# Mutational analysis of a minibinder against an SRPBCC domain-containing protein

A site that mixes aromatic side chains with acidic and polar loops poses a double problem: a binder must cover the nonpolar surface while compensating the polar groups it shields from water. The target here, an SRPBCC domain-containing protein from an Anaerolineales bacterium, presented such a site to a helical minibinder of 92 residues. All structures and changes in binding were computed, not measured.

Target sequence: MTTTSSRSIRISWKFSHPPVKVWQAWTDSSIVKLWFGSDPNGKVLDAKLDVQVNGSFSVTFANSDGTEFTAQGIYKEVNEPKRLVFTWGWANQPEVNELISLEFSPDGDGTLMTFEQSNIDPSTSMHNYEEGWRSTFQKLERALETINP

Starting binder sequence: PLSEEELLRQLEQFEQQGERYKESLERLKAEGASPEELEERMREYAKAASQEYRQFMAEAQASGVDTSALARRAQDTMFFFYGALQRIRLSQ

Here is the predicted structure of the unmutated complex.
């Protein structure tokens, strides 16, 4: 029961770029540095991505007031350019087994990205999570337009 | 050092204050506040929330109890908070 009672968030987002480009934005550290984080005026200070099964990632970013966070996890599935799955957590925390899965499906000349974050702690405000990720995906949209004018 | 119960109360207060900041920004926008006023208020709220977050994280670390679940809640809240304020400010 407890292992199946966790909450999840699903977000579908359309991009006018093909799946290989959206995949690149999630897996190329130089591109991740352009968009990661929910604060539109924040910045990524460091991004280290070892994109392979059992490889790790860490992304350190700052909100515009200078407050820093480091997200980290382990890649569980890497099926370029269709599917990416990794654990999600914060540095210096015990492993909590939250999981992010991404699917990138062709949508005409663009991509439908299906994002799911699962195993979310029941005490967490799901509304804040969803709003934050949507803000983050708007940044991703802008980053894709910058690198593919 | 604070007990786990005191830390939980502080965390809940921090979460509630974040909701009040969002509600305040929504009211200002609905009342026709200028873009400049909204941006200034948002920066003030984000700064205050960040200070409260840093204080909570310091108290949690100093407590000597296992506070990993509480710390994670605070980090999750702060990770998404600023984006939520920006969406309110920039929405129609």
């Amino acid at each position: 029961m407890t292992t199946t009672s966790s909450r999840s968030i699903r977000i579908s987002w359309k991009f006018s770029h093909p799946p290989v480009k959206v995949w690149q934005a999630w897996t190329d550290s130089s591109i991740v540095k352009l968009w990661f984080g929910s604060d539109p005026n924040g910045k990524v200070l460091d991004a280290k991505l070892d994109v392979q099964v059992n490889g790790s990632f860490s992304v350190t970013f700052a909100n515009s007031d200078g407050t820093e966070f480091t997200a980290q996890g382990i890649y569980k599935e890497v099926n370029e350019p269709k599917r990416l799955v990794f654990t999600w957590g914060w540095a210096n925390q015990p492993e909590v087994n939250e999981l992010i899965s991404l699917e990138f499906s062709p949508d005409g000349d663009g991509t439908l990205m299906t994002f799911e974050q699962s195993n979310i702690d029941p005490s967490t405000s799901m509304h804040n999570y969803e709003e934050g990720w949507r803000s983050t995906f708007q940044k991703l949209e802008r980053a894709l337009e910058t690198i593919n004018p | 050092p604070l007990s786990e119960e005191e830390l939980l109360r502080q965390l809940e207060q921090f979460e509630q204050q974040g909701e009040r900041y969002k509600e305040s920004l929504e009211r200002l926008k609905a009342e026709g506040a200028s873009p400049e006023e909204l941006e200034e208020r948002m920066r003030e709220y984000a700064k205050a929330a960040s200070q409260e977050y840093r204080q909570f994280m310091a108290e949690a670390q100093a407590s000597g109890v296992d506070t990993s679940a509480l710390a994670r809640r605070a980090q999750d809240t702060m990770f998404f908070f600023y984006g939520a304020l920006q969406r309110i400010r920039l929405s129609q």

At each step, a script mutated the current lead, meaning the best design up to that point. All mutations refer to the binder.

## 1. S50D

Ser50, in binder helix 2, hydrogen-bonded to target Asp65. Engineered into the starting design, S50D greatly loosened predicted binding. The variant could not be placed reliably, plausibly because the new carboxylate repelled Asp65, and it was discarded.

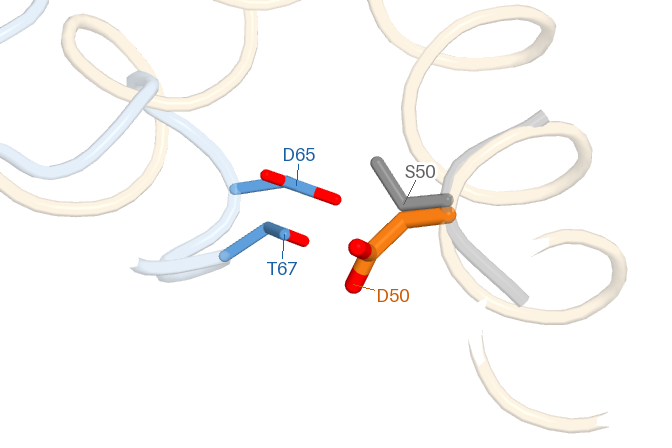
S50D laid onto the earlier pose, with the old side chain gray, the new one orange, and target Asp65 and Thr67 blue. These views use one predicted model apiece and draw its polar contacts as dashes; a bond that most other predictions lack is treated as absent in the text.

## 2. A46F

Ala46, also in binder helix 2, only grazed target Asp65. With A46F, affinity was expected to decrease sharply. No dependable binding mode emerged, suggesting too little room for a rigid aromatic ring beside this loop. Alanine was retained.

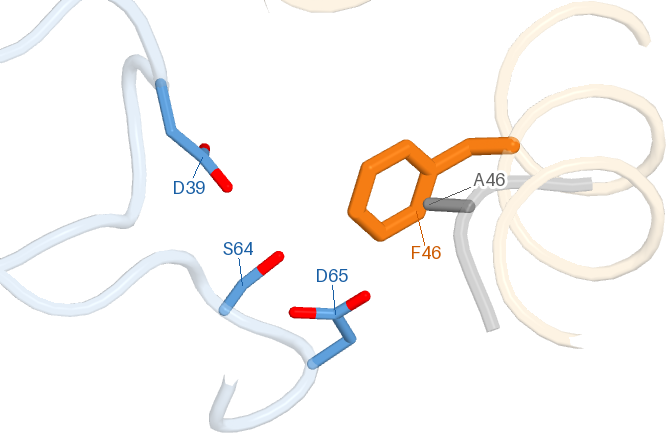
A46F with target Asp39, Ser64 and Asp65.

## 3. R54Y

Binder Arg54 formed a salt bridge with target Asp65 and a hydrogen bond with Thr67. When R54Y was modeled, it appeared to impair binding severely. The placement of the binder became uncertain, and the mutation was dropped. A bulky, neutral ring probably suited this acidic loop less well than a flexible cation.

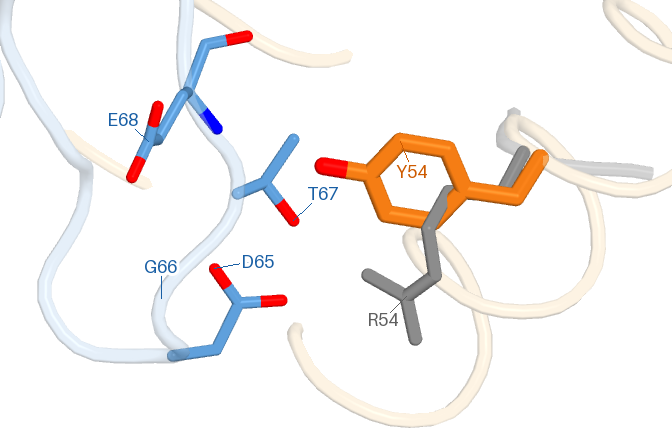
R54Y laid onto the earlier pose, with target Asp65, Gly66, Thr67 and Glu68.

## 4. A46M/Q86E

Binder Ala46 lay at the edge of target Asp65, while Gln86, in binder helix 3, rested against target Pro40. Carrying A46M/Q86E, the modeled complex appeared about as stable as the current lead, which was kept. Met46 brushed target Asp39 and Ser64, and Glu86 maintained the proline contact. Methionine may have bent into a space that phenylalanine could not fit.

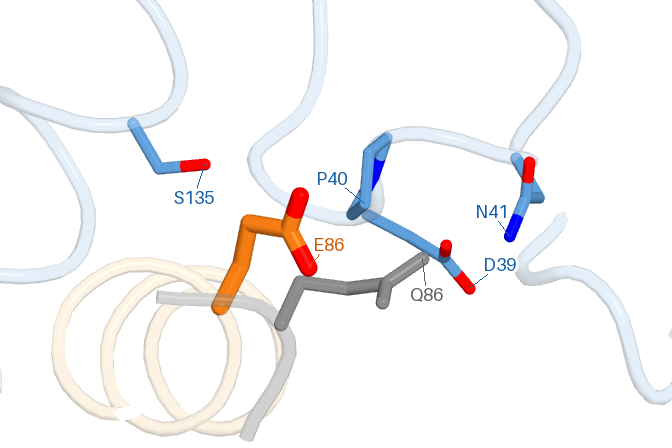
Q86E with target Asp39, Pro40, Asn41 and Ser135.

## 5. A84P

Ala84, in binder helix 3, made marginal contact with target Glu131. With the current lead as the baseline, A84P lowered predicted affinity substantially. No reliable pose was found, and alanine stayed. Because proline lacks a backbone amide hydrogen, it probably distorted the helix that supplied most of the interface.

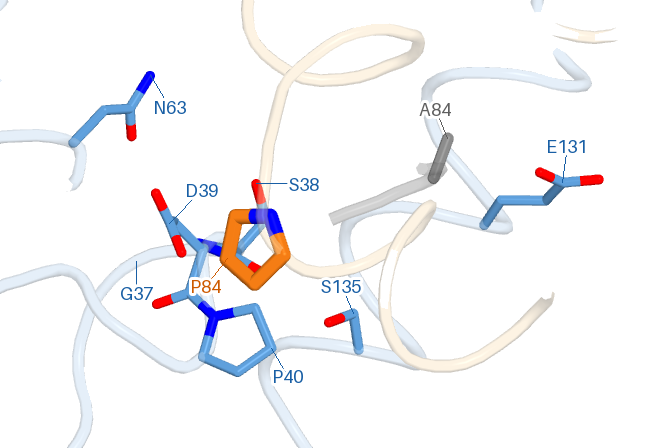
A84P laid onto the earlier pose, with target residues including Ser38, Pro40, Glu131 and Ser135.

## 6. F80Q/R87Q

Binder Phe80 lay against target Asn128, Tyr129, Gly132 and Trp133. Binder Arg87 contacted target Glu131 and Ser135 and hydrogen-bonded to the Glu131 backbone. Incorporating F80Q/R87Q was predicted to boost affinity greatly, and this variant became the current lead.

Gln80 stayed against Asn128 and Tyr129 and added a hydrogen bond to the Tyr129 backbone, while Gln87 bonded to target Gln138. Elsewhere, binder Arg72 gained a hydrogen bond to Tyr129, binder Asp76 no longer sat near the like charge of target Glu98, and binder Phe79 exchanged packing against target Phe61 and Trp88 for Ser38. An amide at position 80 may have satisfied backbone groups that a phenyl ring could only cover, although the effects of the two mutations were not separated.

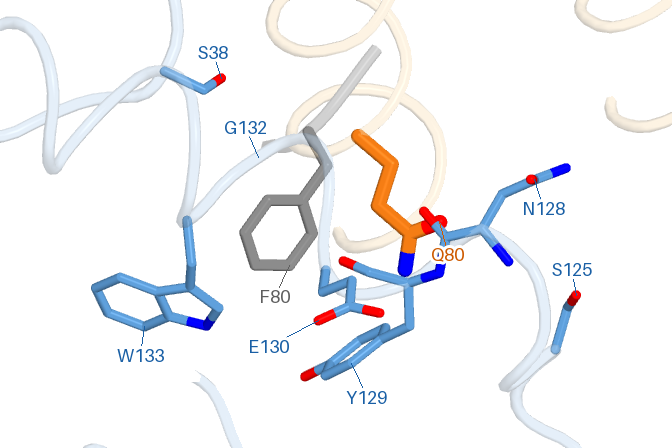
F80Q with target residues including Asn128, Tyr129, Gly132 and Trp133.

## 7. S50G

Binder Ser50 now both touched and hydrogen-bonded to target Asp65. Introduced into the current lead, S50G loosened predicted binding and was not adopted. The binder took a different pose, with Gly50 in faint contact with target Ala91, Asn92 and Pro94. Losing the side chain may have removed a locating contact and made helix 2 more flexible.

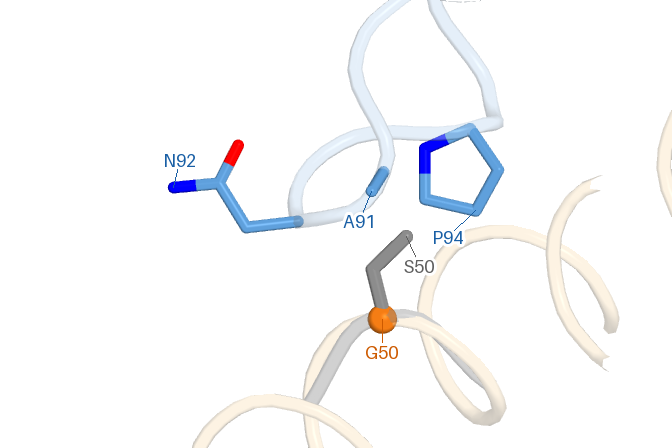
S50G with the old binder laid onto the new pose, beside target Ala91, Asn92 and Pro94.

## 8. Q86N

Binder Gln86 rested against target Pro40 and Ser135. With Q86N, affinity was expected to increase markedly, and the mutation joined F80Q/R87Q in the current lead.

Asn86 kept both contacts and formed hydrogen bonds to target Ser135 and Gln138. Shortening the side chain by one methylene apparently set the amide at a better distance from these partners. Binder Phe79 also regained target Phe61. The improvement came even though binder Arg72 lost its bond to target Tyr129 and binder Asp76 again approached target Glu98.

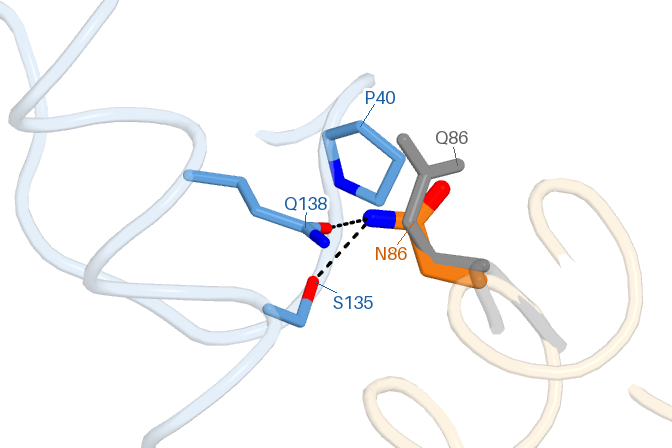
Q86N with target Pro40, Ser135 and Gln138.

## 9. Y82F/A84G

Binder Tyr82 covered target Ser38, Asp39 and Asn63, and binder Ala84 sat against target Glu131. Modeled together, Y82F/A84G appeared to impair binding severely, and the pair was rejected. Phe82 contacted a different patch, target Gly73 and Ile74, while Gly84 had no persistent partner. Binder Gln80 lost its bond to the target Tyr129 backbone. Glycine may have destabilized helix 3, although it was not tested alone.

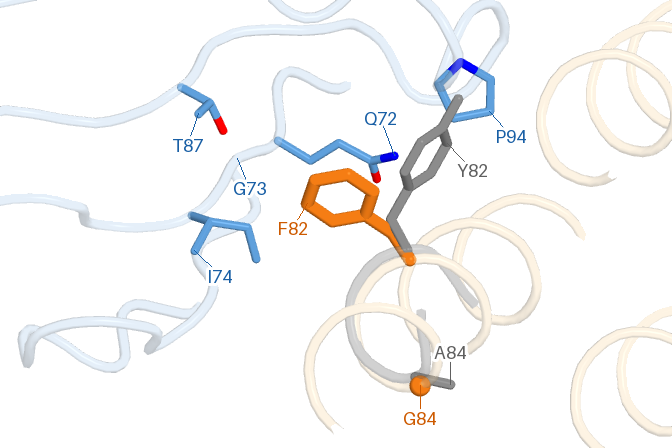
Y82F/A84G with the old binder laid onto the new pose, near target residues including Gly73 and Ile74.

## 10. E19R/S50I

Glu19, in binder helix 1, contacted target His127, and binder Ser50 bonded to target Asp65. Relative to the current lead, E19R/S50I greatly lowered computed affinity and was set aside. Arg19 only skimmed His127, Ile50 met Asp65 without a hydrogen bond, and binder Glu26 came close to the like charge of target Glu131. A branched hydrocarbon beside the Asp65 carboxylate was a plausible liability, though either mutation could have contributed.

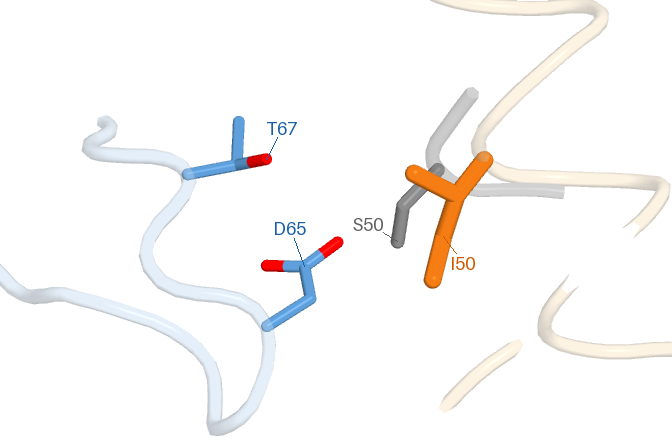
S50I with target Asp65 and Thr67.

## 11. T77L/Q87M

Binder Thr77 touched target Met126, and binder Gln87 now lay against target Glu131. Incorporating T77L/Q87M was predicted to reduce affinity sharply, so neither mutation was kept. Leu77 made no lasting contact, and Met87 only grazed target Arg134 and Ser135. Binder Phe79 lost target Phe61, and binder Gln80 lost its bond to the target Tyr129 backbone. The added hydrophobic surface apparently found nothing complementary.

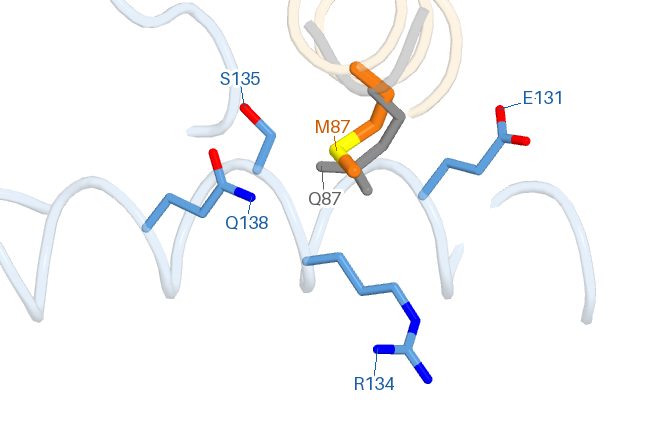
Q87M with target Glu131, Arg134, Ser135 and Gln138.

## 12. Q80M/Y82F

In the current lead, Gln80 hydrogen-bonded to the backbone of target Tyr129, Glu131 and Gly132, while Tyr82 covered target Ser38, Asp39 and Asn63. Carrying Q80M/Y82F, the modeled complex appeared far less stable, and the variant was discarded. Met80 lay against target Asn128 and Tyr129 without those bonds, whereas Phe82 retained Asp39 and Asn63. Since methionine resembles glutamine in size, loss of the amide was the likeliest explanation.

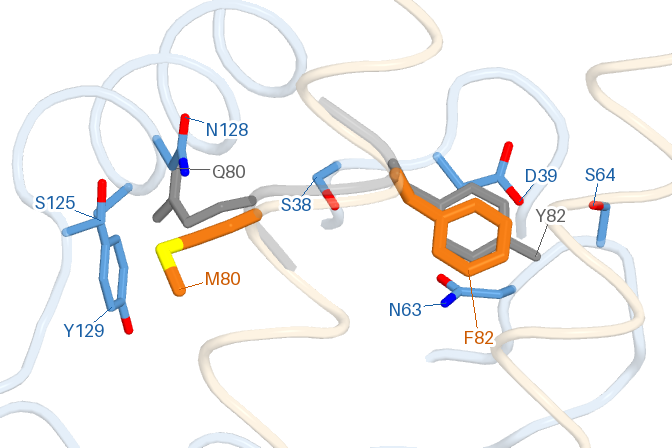
Q80M/Y82F with target residues including Asp39, Asn63, Asn128 and Tyr129.

## 13. S68R/Y82F

Binder Ser68 scarcely reached target Gln93 and Pro94, and binder Tyr82 lay over target Ser38, Asp39 and Asn63. Engineered into the current lead, S68R/Y82F roughly preserved predicted binding and was not carried forward.

Arg68 extended along target Asn92, Gln93 and Pro94, and Phe82 again kept Asp39 and Asn63. Unless the arginine masked a penalty, the tyrosine hydroxyl was dispensable. This pointed to A84G and Q80M as the more damaging mutations in steps 9 and 12.

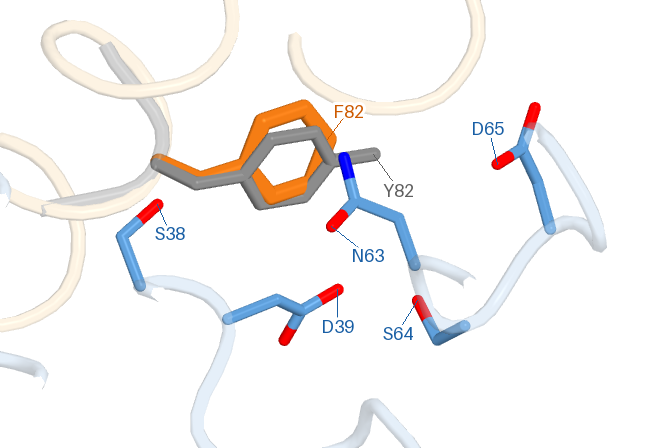
Y82F with target residues including Ser38, Asp39 and Asn63.

## 14. Q87E/L90K

Binder Gln87 contacted target Glu131, and binder Leu90 lightly touched target Gln138. With Q87E/L90K, affinity was expected to stay about the same, and the current lead stood. Glu87 remained against Glu131 and Lys90 settled against Gln138, while binder Asp76 lost its hydrogen bond to target Tyr129. The end of helix 3 may have been exposed enough for water to accommodate both charges.

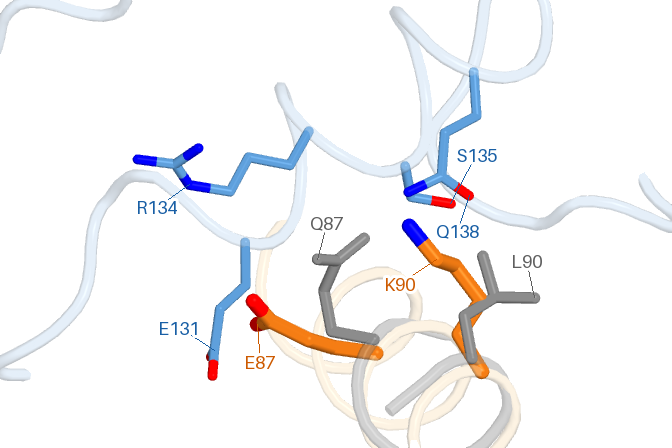
Q87E/L90K with target Glu131, Arg134, Ser135 and Gln138.

## 15. E19R/R54K

Binder Glu19 rested against target His127, while binder Arg54 paired with target Asp65 and bonded to Thr67. When modeled, E19R/R54K appeared to leave binding essentially unaffected, and it was not adopted.

Arg19 kept the histidine contact, but Lys54 only brushed Asp65 and Thr67, and binder Ser50 and Asp76 lost their respective hydrogen bonds to target Asp65 and Tyr129. A flexible cation near Asp65 may therefore have mattered more than any single bond there. The tolerance of Arg19 also implicated S50I in step 10.

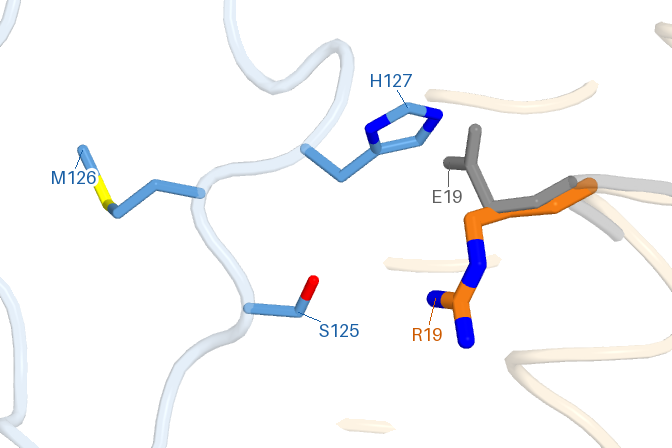
E19R with target Ser125, Met126 and His127.

## Final design and preferences of the site

The best design carried F80Q/Q86N/R87Q, from steps 6 and 8. Its interface was modeled with confidence, and it was predicted to bind far better than the starting design.

Final binder sequence: PLSEEELLRQLEQFEQQGERYKESLERLKAEGASPEELEERMREYAKAASQEYRQFMAEAQASGVDTSALARRAQDTMFQFYGALNQIRLSQ

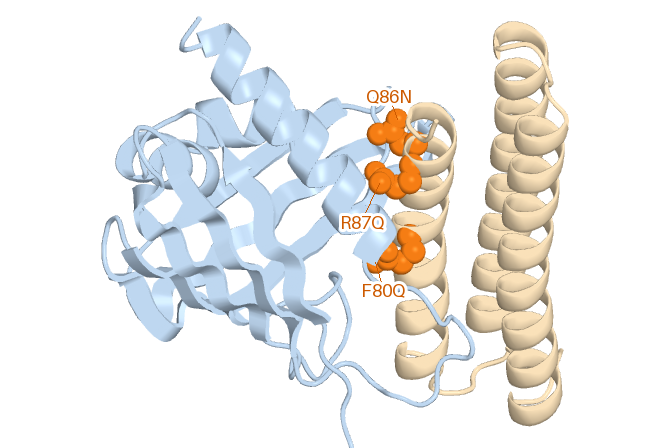
The final complex, with the target pale blue, the binder pale orange, and side chains that differ from the start as orange spheres.

The predictions favored an interface carried by binder helix 3, with an aromatic center flanked by well-placed amides. Binder Phe79 sat among target Phe61, Trp90 and Trp133, supported by binder Arg72, Gln75, Asp76 and Met78, although none of these positions was varied. The preferred amides were glutamine at 80, facing the target backbone around Tyr129, and asparagine at 86, facing target Ser135 and Gln138. On helix 2, the models favored a small, neutral hydroxyl at 50 and a flexible cation at 54, both beside target Asp65.

Within the pairs tested, binder position 82 accepted tyrosine or phenylalanine, and positions 19, 68, 87 and 90 tolerated changes in charge. The predictions disfavored aromatic rings at 46 or 54, aspartate or glycine at 50, and proline at 84. Less certainly, because they arose only in pairs, they also argued against glycine at 84 and hydrophobic replacements at 50, 77, 80 and 87.